Design review: a 70-residue minibinder against a MarR family regulator

The target is a MarR family winged helix-turn-helix transcriptional regulator from Actinomycetes; the sequence shown may be one domain of it. Proteins of this family typically bind DNA and control gene expression. Structures and outcomes alike are computed, not measured: whether a mutation helps, hurts or leaves binding unchanged is a prediction throughout.

Target sequence: MTDPSSTPPAARPETAAETTAESGGALSEDAVVRLRLVIARLNRQMAQAASGKDLTFAQLSALARVEQYGPLRLGELAARERVAVPSMIRTVGPLTAAGLVAKTPDPLDGRSQLLELTAAGLDAITRIRRERSALLAHRSGRLTPRQCRDLEAAIPVLELLLDEPEPTAPVADTATGTSSDAGTAG
Starting binder sequence: MTDAERRKAERAELIEELDRLFDAVWDNRGSGRLPELLREHAALFDRIVAEARADGDDENAMEVAGNFGP

Predicted complex (target, then binder):
């Protein structure tokens, strides 16, 4: 006897399949607010799981940007973090002292230095990411198998909400996806 | 204590209030008080970040943004 409680839900609303190019859905106001609050709370809880013992938030953020965009100049890092250069110097100094970031001369401009991640810096970022993933994995154990599937199905939808930078090489045709059809005041 | 040190200590107390407000927003996520709490959170958040940056304390501003961002 198969489990009748696994009966699939009814087909999605038929009207959504009508050929009209509805200009896109709109989340209800309540759904928008609750989604934003959930994202904010999850983000804080993941940050608390990994941070506060070894690195300040500014240090971790800088370290992640050096991993992502390095090698780069300290001024470029400051611009990406939207902070003043003297503040970024104060943030990066302990990272270099701890051996997480290395400074090397810029071969194109001997007056400046490039920041890049060391092996120890990569290990630190990897540990923090593992700790954050472990939080989510642990909490997912509270979910039913159906709830896990629903959450997994939601991930690619959430990705569509992201404001992705334009890569220079592997992207086929992303430029038309977000703002060109908004028609705002031209 | 310098004026900058005083402002930083006062900002730390505002950050504790922001932390409480961050939780109050969540605790009231289904209540009619939510819009007011969201406005209060946003206003206090913006004030704290602006004051930290005006004092040249970008690390404090980033810490607040990362932990309590709206």
């Amino acid at each position: 006897m198969t489990d009748p409680s696994s009966t699939p839900p009814a087909a999605r609303p038929e009207t959504a399949a009508e050929t009209t190019a509805e200009s896109g859905g709109a989340l209800s106001e309540d759904a928008v607010v609750r989604l934003r609050l959930v994202i904010a709370r999850l983000n804080r809880q993941m940050a608390q799981a990994a941070s506060g013992k070894d690195l300040t938030f500014a240090q971790l953020s800088a370290l992640a940007r050096v991993e992502q965009y390095g090698p780069l100049r300290l001024g470029e890092l400051a611009a990406r973090e939207r902070v003043a250069v003297p503040s970024m110097i104060r943030t990066v100094g302990p990272l270099t002292a701890a051996g997480l970031v290395a400074k090397t001369p810029d071969p194109l401009d001997g007056r400046s230095q490039l920041l890049e991640l060391t092996a120890a810096g990569l290990d630190a970022i990897t540990r923090i990411r593992r700790e954050r993933s472990a939080l989510l994995a642990h909490r997912s154990g509270r979910l039913t198998p159906r709830q896990c599937r629903d959450l997994e199905a939601a991930i690619p939808v959430l990705e569509l909400l992201l404001d992705e930078p334009e890569p220079t090489a592997p992207v086929a045709d992303t430029a038309t996806g977000t703002s060109s059809d908004a028609g705002t005041a031209g | 204590m310098t004026d900058a040190e005083r402002r930083k200590a006062e900002r730390a107390e505002l950050i504790e209030e922001l932390d409480r407000l961050f939780d109050a927003v969540w605790d009231n996520r289904g209540s009619g008080r939510l819009p007011e709490l969201l406005r209060e959170h946003a206003a206090l958040f913006d004030r704290i970040v602006a004051e930290a940056r005006a004092d040249g304390d970008d690390e404090n501003a980033m810490e607040v943004a990362g932990n309590f961002g709206p």

The site on the target is mostly helical, with Thr56 and Val83 in loops. It mixes positive charge (Arg41, Arg44, Arg90) with apolar surface (Leu37, Val38, Ala40, Ala58, Val83). The binder meets it mainly through its first and third helices. In helix 1, Asp19 and Asp23 form salt bridges with Arg44, and Asp23 also with Arg41. Phe22 lies against Ala40, Arg41 and Arg44, Val25 against Leu37, and Trp26 against Leu37, Val38 and Arg41. In the loop before helix 3, the backbone of Gly56 hydrogen-bonds to Arg90. In helix 3, Asp58 hydrogen-bonds to Ser87 and to the backbone of Ala84, Glu59 hydrogen-bonds to Thr91, Met62 rests on Ala58 and Val83, and Phe68 covers Arg44. One awkward feature is Arg29, whose positive charge sits near the target's Arg34. This design is the first template, and each step is compared with the template of the moment.

1. The mutations are Asp23→Tyr + Arg53→Phe + Glu59→Arg + Glu63→Ile. Versus the template, this variant is probably much the weaker binder. In the template, Asp23 in helix 1 pairs with the target's Arg41 and Arg44, while Glu59 in helix 3 sits on Ala58 and hydrogen-bonds to Thr91. Arg53 and Glu63 make only slight contact, with Arg82 and Phe57. The variant has no reliable modelled placement, so its new contacts are unknown. A plausible reason is that Tyr23 gives up the negative charge facing two arginines, though four mutations arrive together. The template stays.

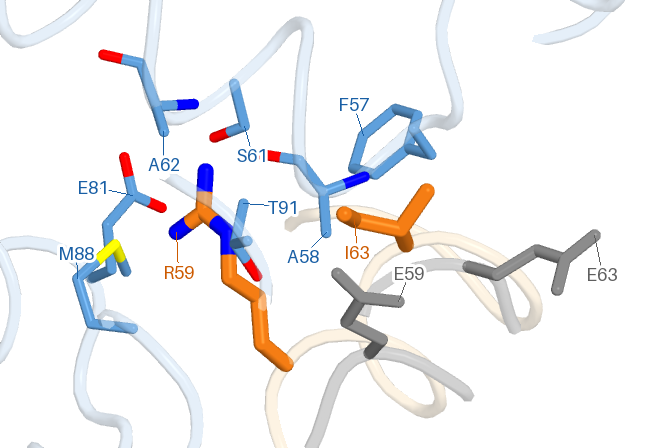
Close-up of Glu59→Arg and Glu63→Ile laid onto the earlier design's pose, with the old side chains gray, the new ones orange and the target's residues, including Phe57, Ala58 and Thr91, blue. Throughout, dashed lines are the polar contacts of just the one model drawn; the text counts only contacts that most of the models share.

2. The mutations are Phe22→Leu + Asp23→Gln + Asn67→Arg + Phe68→Leu. Affinity after them is predicted to stand below that of the template. Leu22, in helix 1, keeps only Arg44 of the three target residues that Phe22 covers, and Gln23 has a hydrogen bond to Arg41 in place of two salt bridges. At the end of helix 3, Arg67 gains a backbone hydrogen bond to Arg44, but Leu68 hardly reaches that residue. Glu59 also trades Thr91 for Thr56, and Glu63 now rests on Phe57. The loss of charge at 23 probably contributes; the step doesn't isolate it. The template is unchanged.

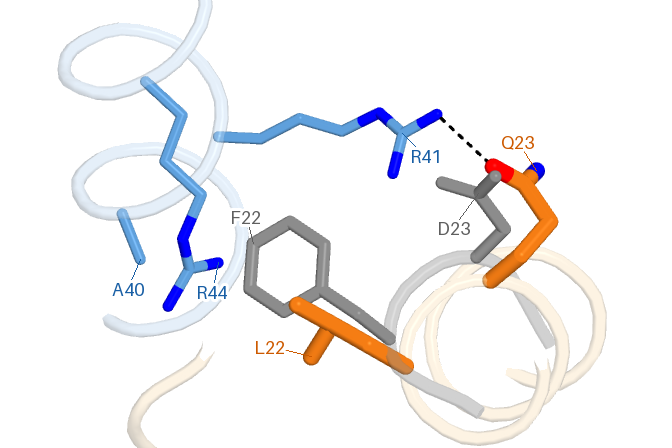
Close-up of Phe22→Leu and Asp23→Gln beside the target's Ala40, Arg41 and Arg44.

3. The mutations are Phe68→Glu + Pro70→Ile. The variant is predicted to gain affinity. Phe68, near the end of helix 3, lies against the target's Arg44; Glu68 forms a salt bridge with it instead. In the tail, Pro70 only brushes Arg36, whereas Ile70 makes light contact with Arg36, Leu37 and Ala40. The likeliest reason is that a negative charge suits Arg44 better than a ring does, but the two mutations aren't separated. Both are carried forward, and the variant becomes the template. In it, Glu59 hydrogen-bonds to Thr56, Glu63 rests on Phe57, and the backbone of Gly66 hydrogen-bonds to Asn43.

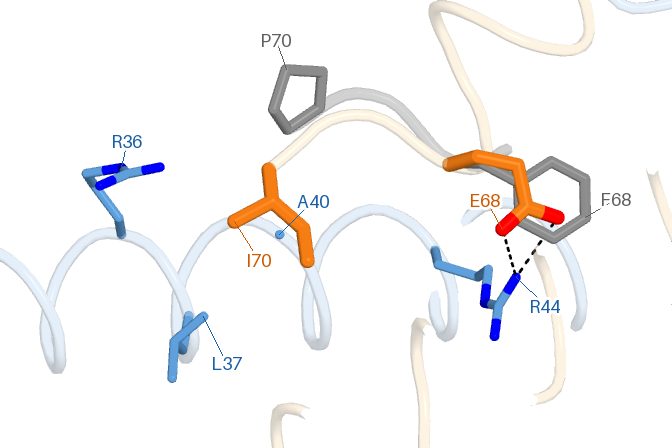
Close-up of Pro70→Ile and Phe68→Glu beside the target's Arg36, Leu37, Ala40 and Arg44.

4. The mutations are Leu38→Phe + Gly56→Tyr + Gly69→Val + Ile70→Asp. Relative to the template, they are predicted to make the interaction with the target much weaker. Leu38, in helix 2, lightly touches Val33 and Leu37 of the target. Gly56 offers its backbone to Arg90, and Gly69 and Ile70 lie in the tail near Ala40. No trustworthy placement emerges for the variant, so the fate of these contacts is unclear. One possible factor is Asp70, which puts a charge beside apolar Leu37 and Ala40. The template stays as it is.

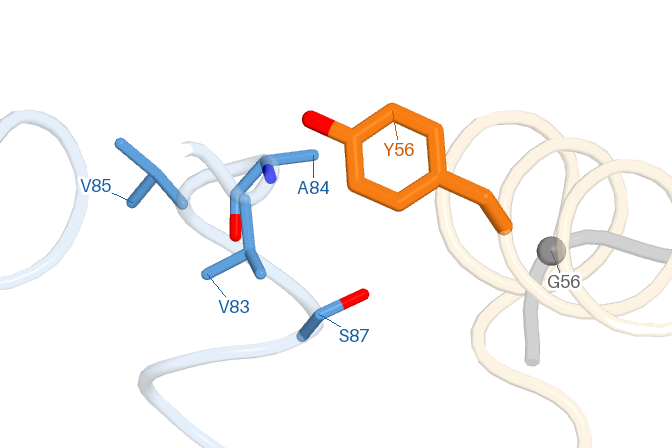
Close-up of Gly56→Tyr laid onto the earlier design's pose, near the target's Val83, Ala84, Val85 and Ser87.

5. The mutations are Leu38→Asp + Glu59→Pro. In terms of binding the target, they presumably make the binder far inferior to the template. Leu38 makes its light contact with apolar Val33 and Leu37, and Glu59, early in helix 3, hydrogen-bonds to Thr56 while resting on Thr56 and Ala58. The model gives no dependable position for the variant. Proline's side chain has no polar group to replace Glu59's hydrogen bond, which may be part of the reason; Asp38 may matter too. Neither mutation is kept.

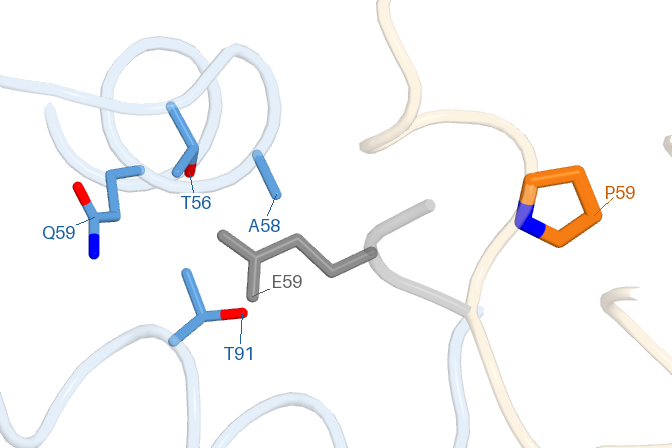
Close-up of Glu59→Pro laid onto the earlier design's pose, near the target's Thr56, Ala58, Gln59 and Thr91.

6. The mutations are Phe22→Leu + Asp58→Glu + Glu59→Asn + Glu68→Gln. Versus the template, this variant is probably a much weaker binder. All four positions are in use: Phe22 covers Ala40, Arg41 and Arg44; Asp58 hydrogen-bonds to Ser87 and the backbone of Ala84; Glu59 hydrogen-bonds to Thr56; and Glu68 pairs with Arg44. What replaces these contacts can't be read, because the variant's pose is unreliable. Gln68 is close to Glu68 in size but neutral, so the lost charge against Arg44 is a reasonable suspect among four. The template stands.

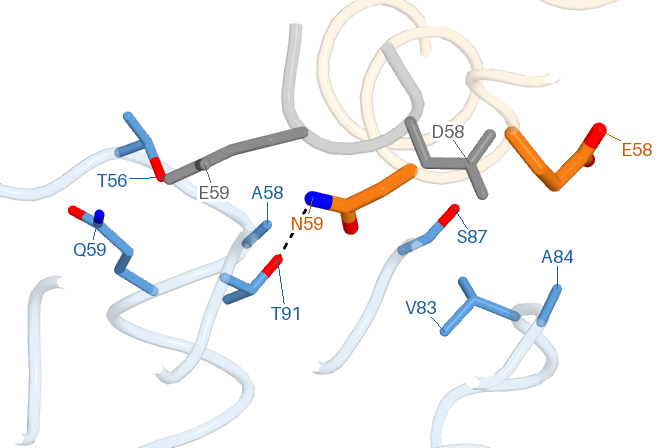
Close-up of Glu59→Asn and Asp58→Glu near the target's Thr56, Ala58, Ser87 and Thr91.

7. The mutations are Gly30→Tyr + Asp58→Glu + Glu63→Ser + Ile70→Leu. Affinity after them is expected to stand below that of the template. Here the new contacts are visible. Tyr30, in a loop, only grazes Arg34, although Arg29 no longer crowds that residue. Glu58 still rests on Ser87 but loses Asp58's hydrogen bonds and its contact with Val83. Ser63 barely reaches Thr56 and Phe57, while Leu70 settles on Leu37 and gains a backbone hydrogen bond to Arg36. The lost polar contacts at 58 probably outweigh the gains in the tail. Nothing is carried forward.

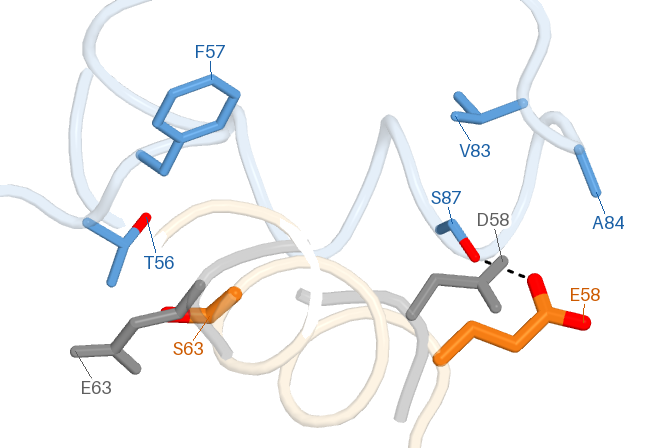
Close-up of Asp58→Glu and Glu63→Ser near the target's Thr56, Phe57, Val83, Ala84 and Ser87.

8. The mutations are Val49→Ile + Asp58→Trp. The variant is predicted to keep roughly the affinity of the template. Position 49, in helix 2, has no steady contact with the target before or after. Trp58 gives up Asp58's hydrogen bonds to Ser87 and the backbone of Ala84 but still lies against Val83. Nearby, Asn67 gains a backbone hydrogen bond to Arg44 and rests on Phe57, while Met62 loses Val83 and Gly66 loses Asn43. Apolar, aromatic contact may roughly repay the lost polar contacts. The template isn't replaced.

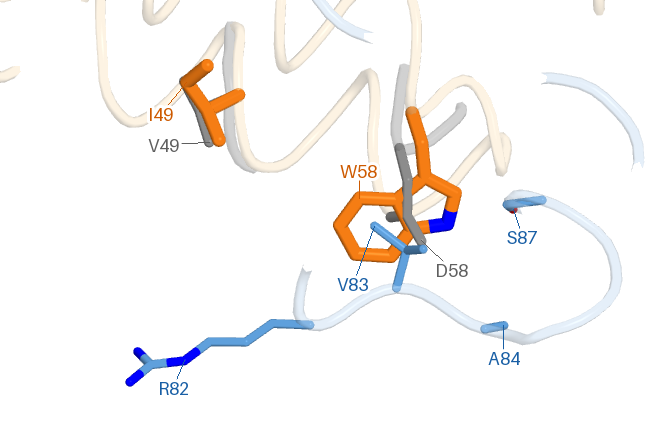
Close-up of Asp58→Trp and Val49→Ile near the target's Arg82, Val83, Ala84 and Ser87.

9. The mutations are Phe22→Asp + Glu68→Val. Relative to the template, they are predicted to make the interaction with the target much weaker. Phe22 supplies a broad aromatic face to Ala40, Arg41 and Arg44, and Glu68 supplies a negative charge to Arg44. The variant has no settled pose to compare. Asp22 is too small and polar to stand in for the ring, and Val68 cannot form a salt bridge; either loss could explain the result. The template is unchanged.

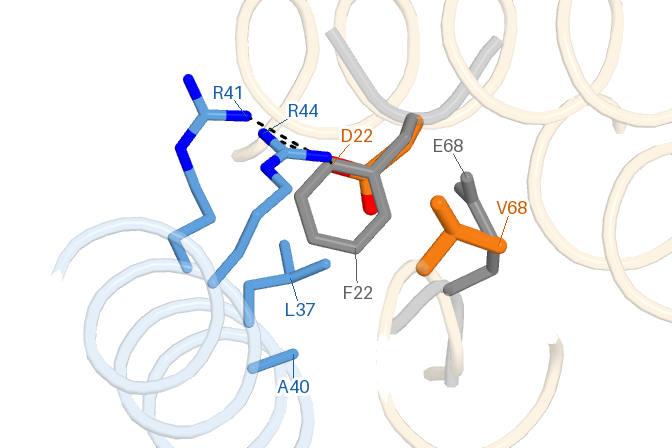
Close-up of Phe22→Asp and Glu68→Val near the target's Leu37, Ala40, Arg41 and Arg44.

10. The mutations are Arg29→Asp + Met62→Trp. In terms of binding the target, they presumably make the binder far inferior to the template. Arg29, in the loop after helix 1, sits close to the like-charged Arg34, so an acid there looks sensible on charge alone. Met62, in the middle of helix 3, lies against Ala58 and Val83. The variant's placement is too uncertain to show either new contact. Trp62 may simply be too large for its place, but the contacts don't settle which mutation does the harm. Both are dropped.

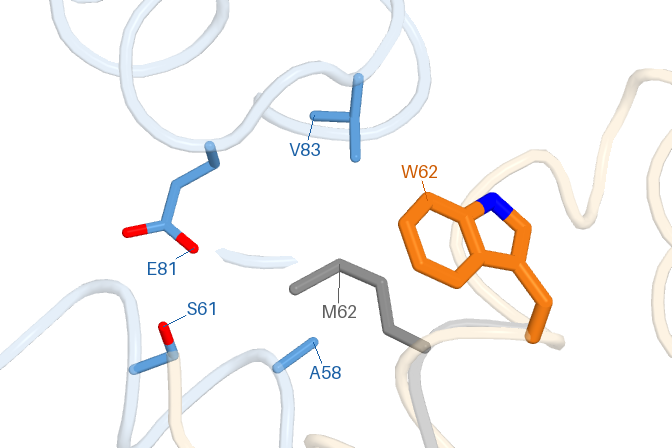
Close-up of Met62→Trp laid onto the earlier design's pose, near the target's Ala58, Ser61, Glu81 and Val83.

11. The mutations are Met62→Val + Glu63→Pro + Gly66→Asp + Glu68→Ala. Versus the template, this variant is probably a far weaker binder. All four lie along helix 3, where Met62 covers Ala58 and Val83, Glu63 rests on Phe57, the backbone of Gly66 hydrogen-bonds to Asn43, and Glu68 pairs with Arg44. No firm pose shows what survives. Ala68 certainly lacks the charge for that salt bridge, a likely contributor that the step cannot single out. The template remains.

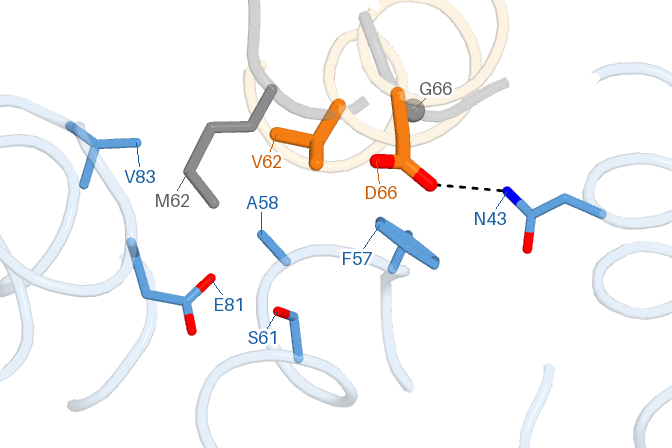
Close-up of Met62→Val and Gly66→Asp near the target's Asn43, Phe57, Ala58 and Val83.

12. The mutations are Leu38→Trp + Glu59→Gln. Affinity after them is predicted to stand far below that of the template. Trp38 replaces a side chain that only lightly touches Val33 and Leu37. Gln59 is similar in size to Glu59 and still polar, yet neutral, and Glu59's partners are the uncharged Thr56 and Ala58. The variant's position is not modelled with confidence. The contacts alone don't explain so large a drop, and either mutation may be responsible. The template stays.

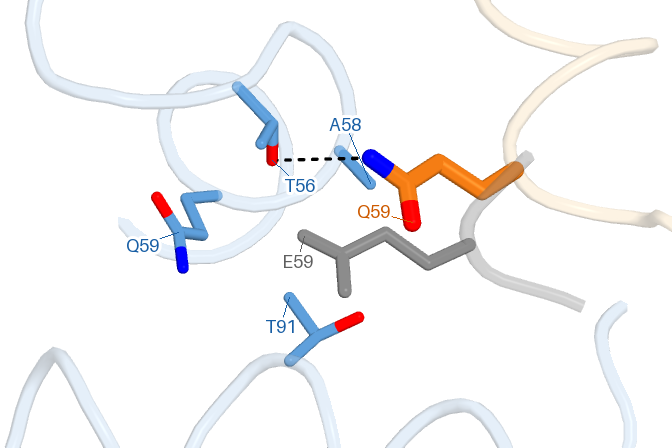
Close-up of Glu59→Gln near the target's Thr56, Ala58, Gln59 and Thr91.

13. The mutations are Phe22→Met + Asp58→Glu. The variant is predicted to lose much of its affinity. Met22 is apolar like Phe22 but has no ring to lay against Ala40, Arg41 and Arg44. Glu58 keeps the charge of Asp58 on a longer side chain, at a position that hydrogen-bonds to Ser87 and the backbone of Ala84. With no credible pose, the new contacts are unknown. The missing aromatic ring is one plausible cause, the altered length at 58 another. The template is kept.

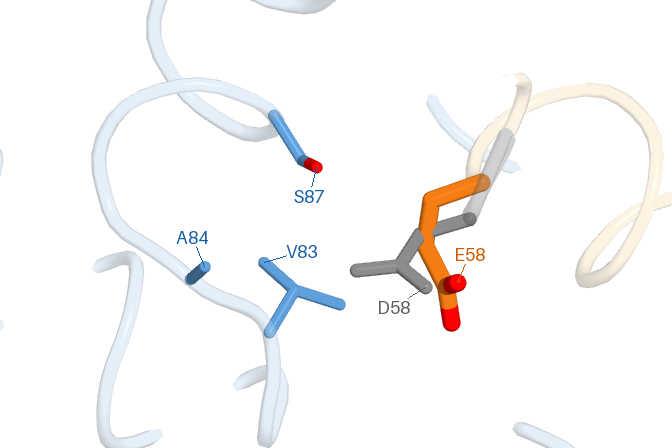
Close-up of Asp58→Glu near the target's Val83, Ala84 and Ser87.

14. The mutations are Asp58→Trp + Asn60→Glu + Glu63→Asp + Gly66→Ile. Relative to the template, they are predicted to make the interaction with the target stronger. Trp58 gives up Asp58's hydrogen bonds but spreads over Ala58, Glu81, Val83, Met88 and Thr91. Asp63 still rests on Phe57, Ile66 exchanges a backbone hydrogen bond to Asn43 for contact with Phe57, and position 60 touches nothing. Met62 moves from Val83 to Phe57, and the backbones of Gly56 and Asn67 gain hydrogen bonds to Ser87 and Arg44. Added apolar contact is the likely reason. Trp58 can't take sole credit, since in step 8 it is level beside a mutation that touches nothing. All four are carried into the new template.

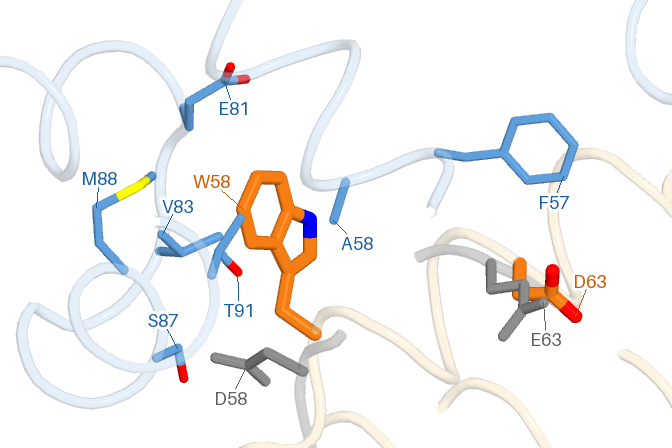
Close-up of Asp58→Trp and Glu63→Asp near the target's Phe57, Ala58, Val83, Met88 and Thr91.

15. The mutations are Arg29→Glu + Ile66→Lys. In terms of binding the target, they presumably make the binder far inferior to the template. Arg29 now only skims Leu37, so its contacts give little reason for a large effect. Ile66, late in helix 3, lies against Phe57. The variant yields no reliable pose. Lys66 would set a charged group where an apolar one meets an aromatic ring, a probable but unisolated cause. The template is unchanged.

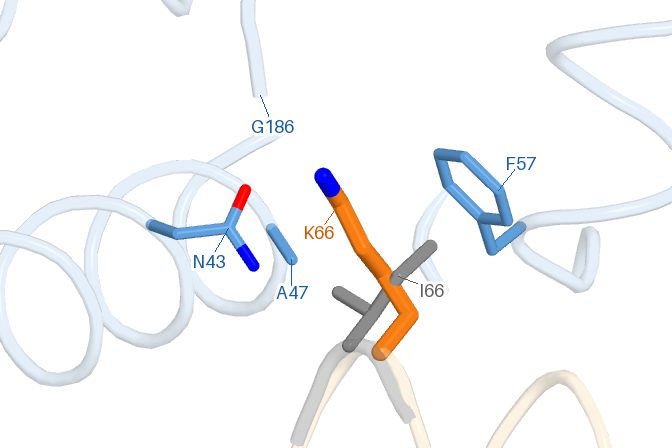
Close-up of Ile66→Lys near the target's Asn43, Ala47 and Phe57.

16. The mutations are Val49→Ile + Ala65→Arg. Versus the template, this variant is probably an equally good binder, or nearly so. Position 49 in helix 2 and position 65 in helix 3 have no steady contact with the target, either before or after. That is likely why even a change as large as Ala to Arg makes little difference here. The template isn't replaced.

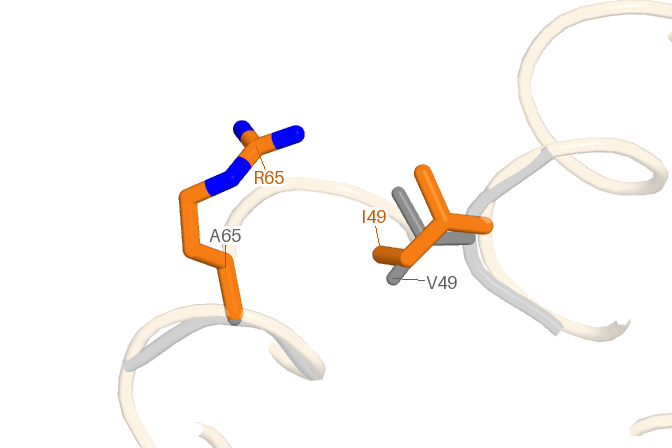
Close-up of Ala65→Arg and Val49→Ile, with no target residue close enough to be drawn.

17. The mutations are Asp23→Asn + Gly56→Glu + Glu59→Tyr + Ile70→Lys. Affinity after them is expected to stand far below that of the template. Asp23 pairs with Arg41, the backbone of Gly56 hydrogen-bonds to Ser87 and Arg90, Glu59 hydrogen-bonds to Thr56 and Thr91, and Ile70 lies on Leu37 and Ala40. The variant cannot be placed with confidence. Asn23 is nearly the size of Asp23 but neutral, so losing the salt bridge is one likely factor among several. None of the four is kept.

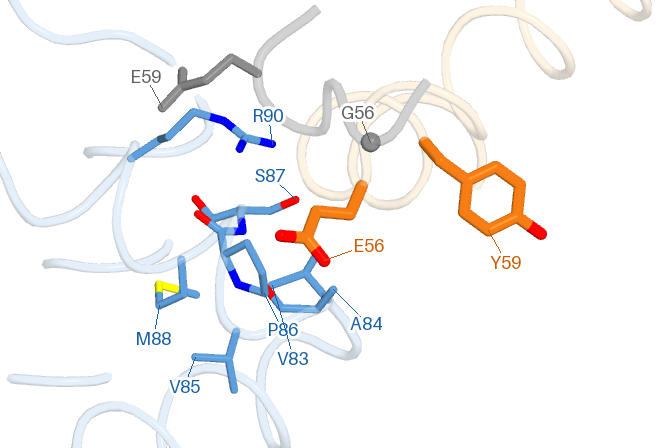
Close-up of Glu59→Tyr and Gly56→Glu laid onto the earlier design's pose, near the target's Val83, Ser87, Met88 and Arg90.

18. The mutations are Phe22→Tyr + Asn67→Gln + Gly69→Ala + Ile70→Leu. The variant is predicted to keep about the same affinity as the template. Tyr22 still lies on Arg41 and Arg44 and exchanges its packing on Ala40 for a hydrogen bond to that residue's backbone. Gln67 retains the hydrogen bonds to Arg44 and Gln48 and adds contact with Phe57. Ala69 brushes Ala40 as Gly69 does, and Leu70 stays on Leu37, losing Ala40 but gaining a backbone hydrogen bond to Arg36. Each replacement resembles the original in character, which probably explains the small effect. The template stays.

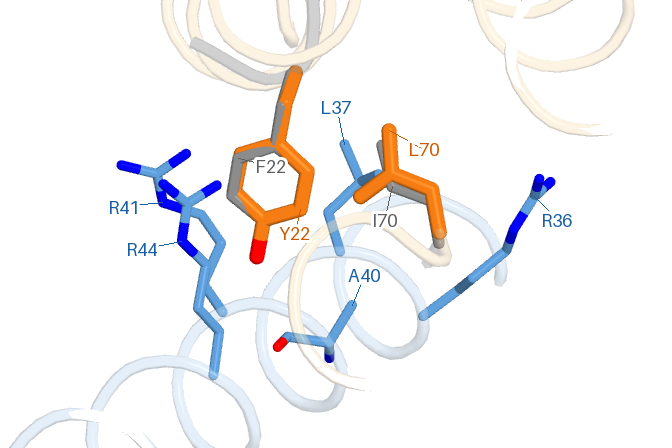
Close-up of Phe22→Tyr and Ile70→Leu near the target's Arg36, Leu37, Ala40, Arg41 and Arg44.

The best design overall is therefore the template set in step 14. It differs from the start by Asp58→Trp, Asn60→Glu, Glu63→Asp, Gly66→Ile, Phe68→Glu and Pro70→Ile. It is predicted to bind far better than the starting design, and its interface is modelled with confidence.

Final binder sequence: MTDAERRKAERAELIEELDRLFDAVWDNRGSGRLPELLREHAALFDRIVAEARADGDWEEAMDVAINEGI

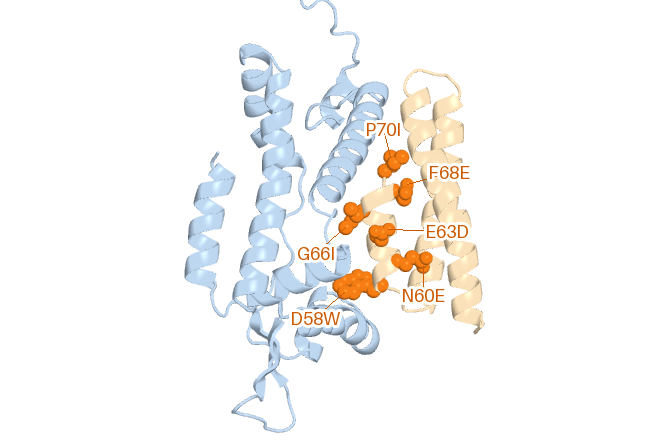
The whole final complex, with the target pale blue, the binder pale orange and the side chains that differ from the start shown as orange spheres.

What this target wants from a binder, as far as the predictions go, is negative charge for its arginines and apolar or aromatic surface for the patches between them. Asp19 and Glu68 serve Arg44, and Asp23 serves Arg41. Every neutral replacement tried at 23, and every uncharged one at 68, falls in a losing combination. Position 22 favors an aromatic ring: Tyr is tolerated, while Leu, Met and Asp appear only in weaker variants.

In helix 3, Trp58 covers the surface around Val83 and Met88, and its benefit seems to depend on its companions. Met62 and Ile66 meet Phe57, and the predictions favor leaving both apolar; Trp and Val at 62, and Asp and Lys at 66, all sit in much weaker variants. Asp63 is accepted beside Phe57. Glu59, next to Thr56 and Thr91, is best left alone, since Arg, Pro, Asn, Gln and Tyr all fail in company. In the tail, position 70 favors Ile or Leu over the charged Asp or Lys.

Some cautions rest on thinner evidence. Changes at Arg29, Leu38 and Gly56 come only with large predicted losses, always alongside other mutations, and the contacts at 29 and 38 don't say why. Positions 49 and 65 face no target residue and offer little to gain. Since most steps combine mutations, single changes at 22, 59 and 62 would be the most informative next tests.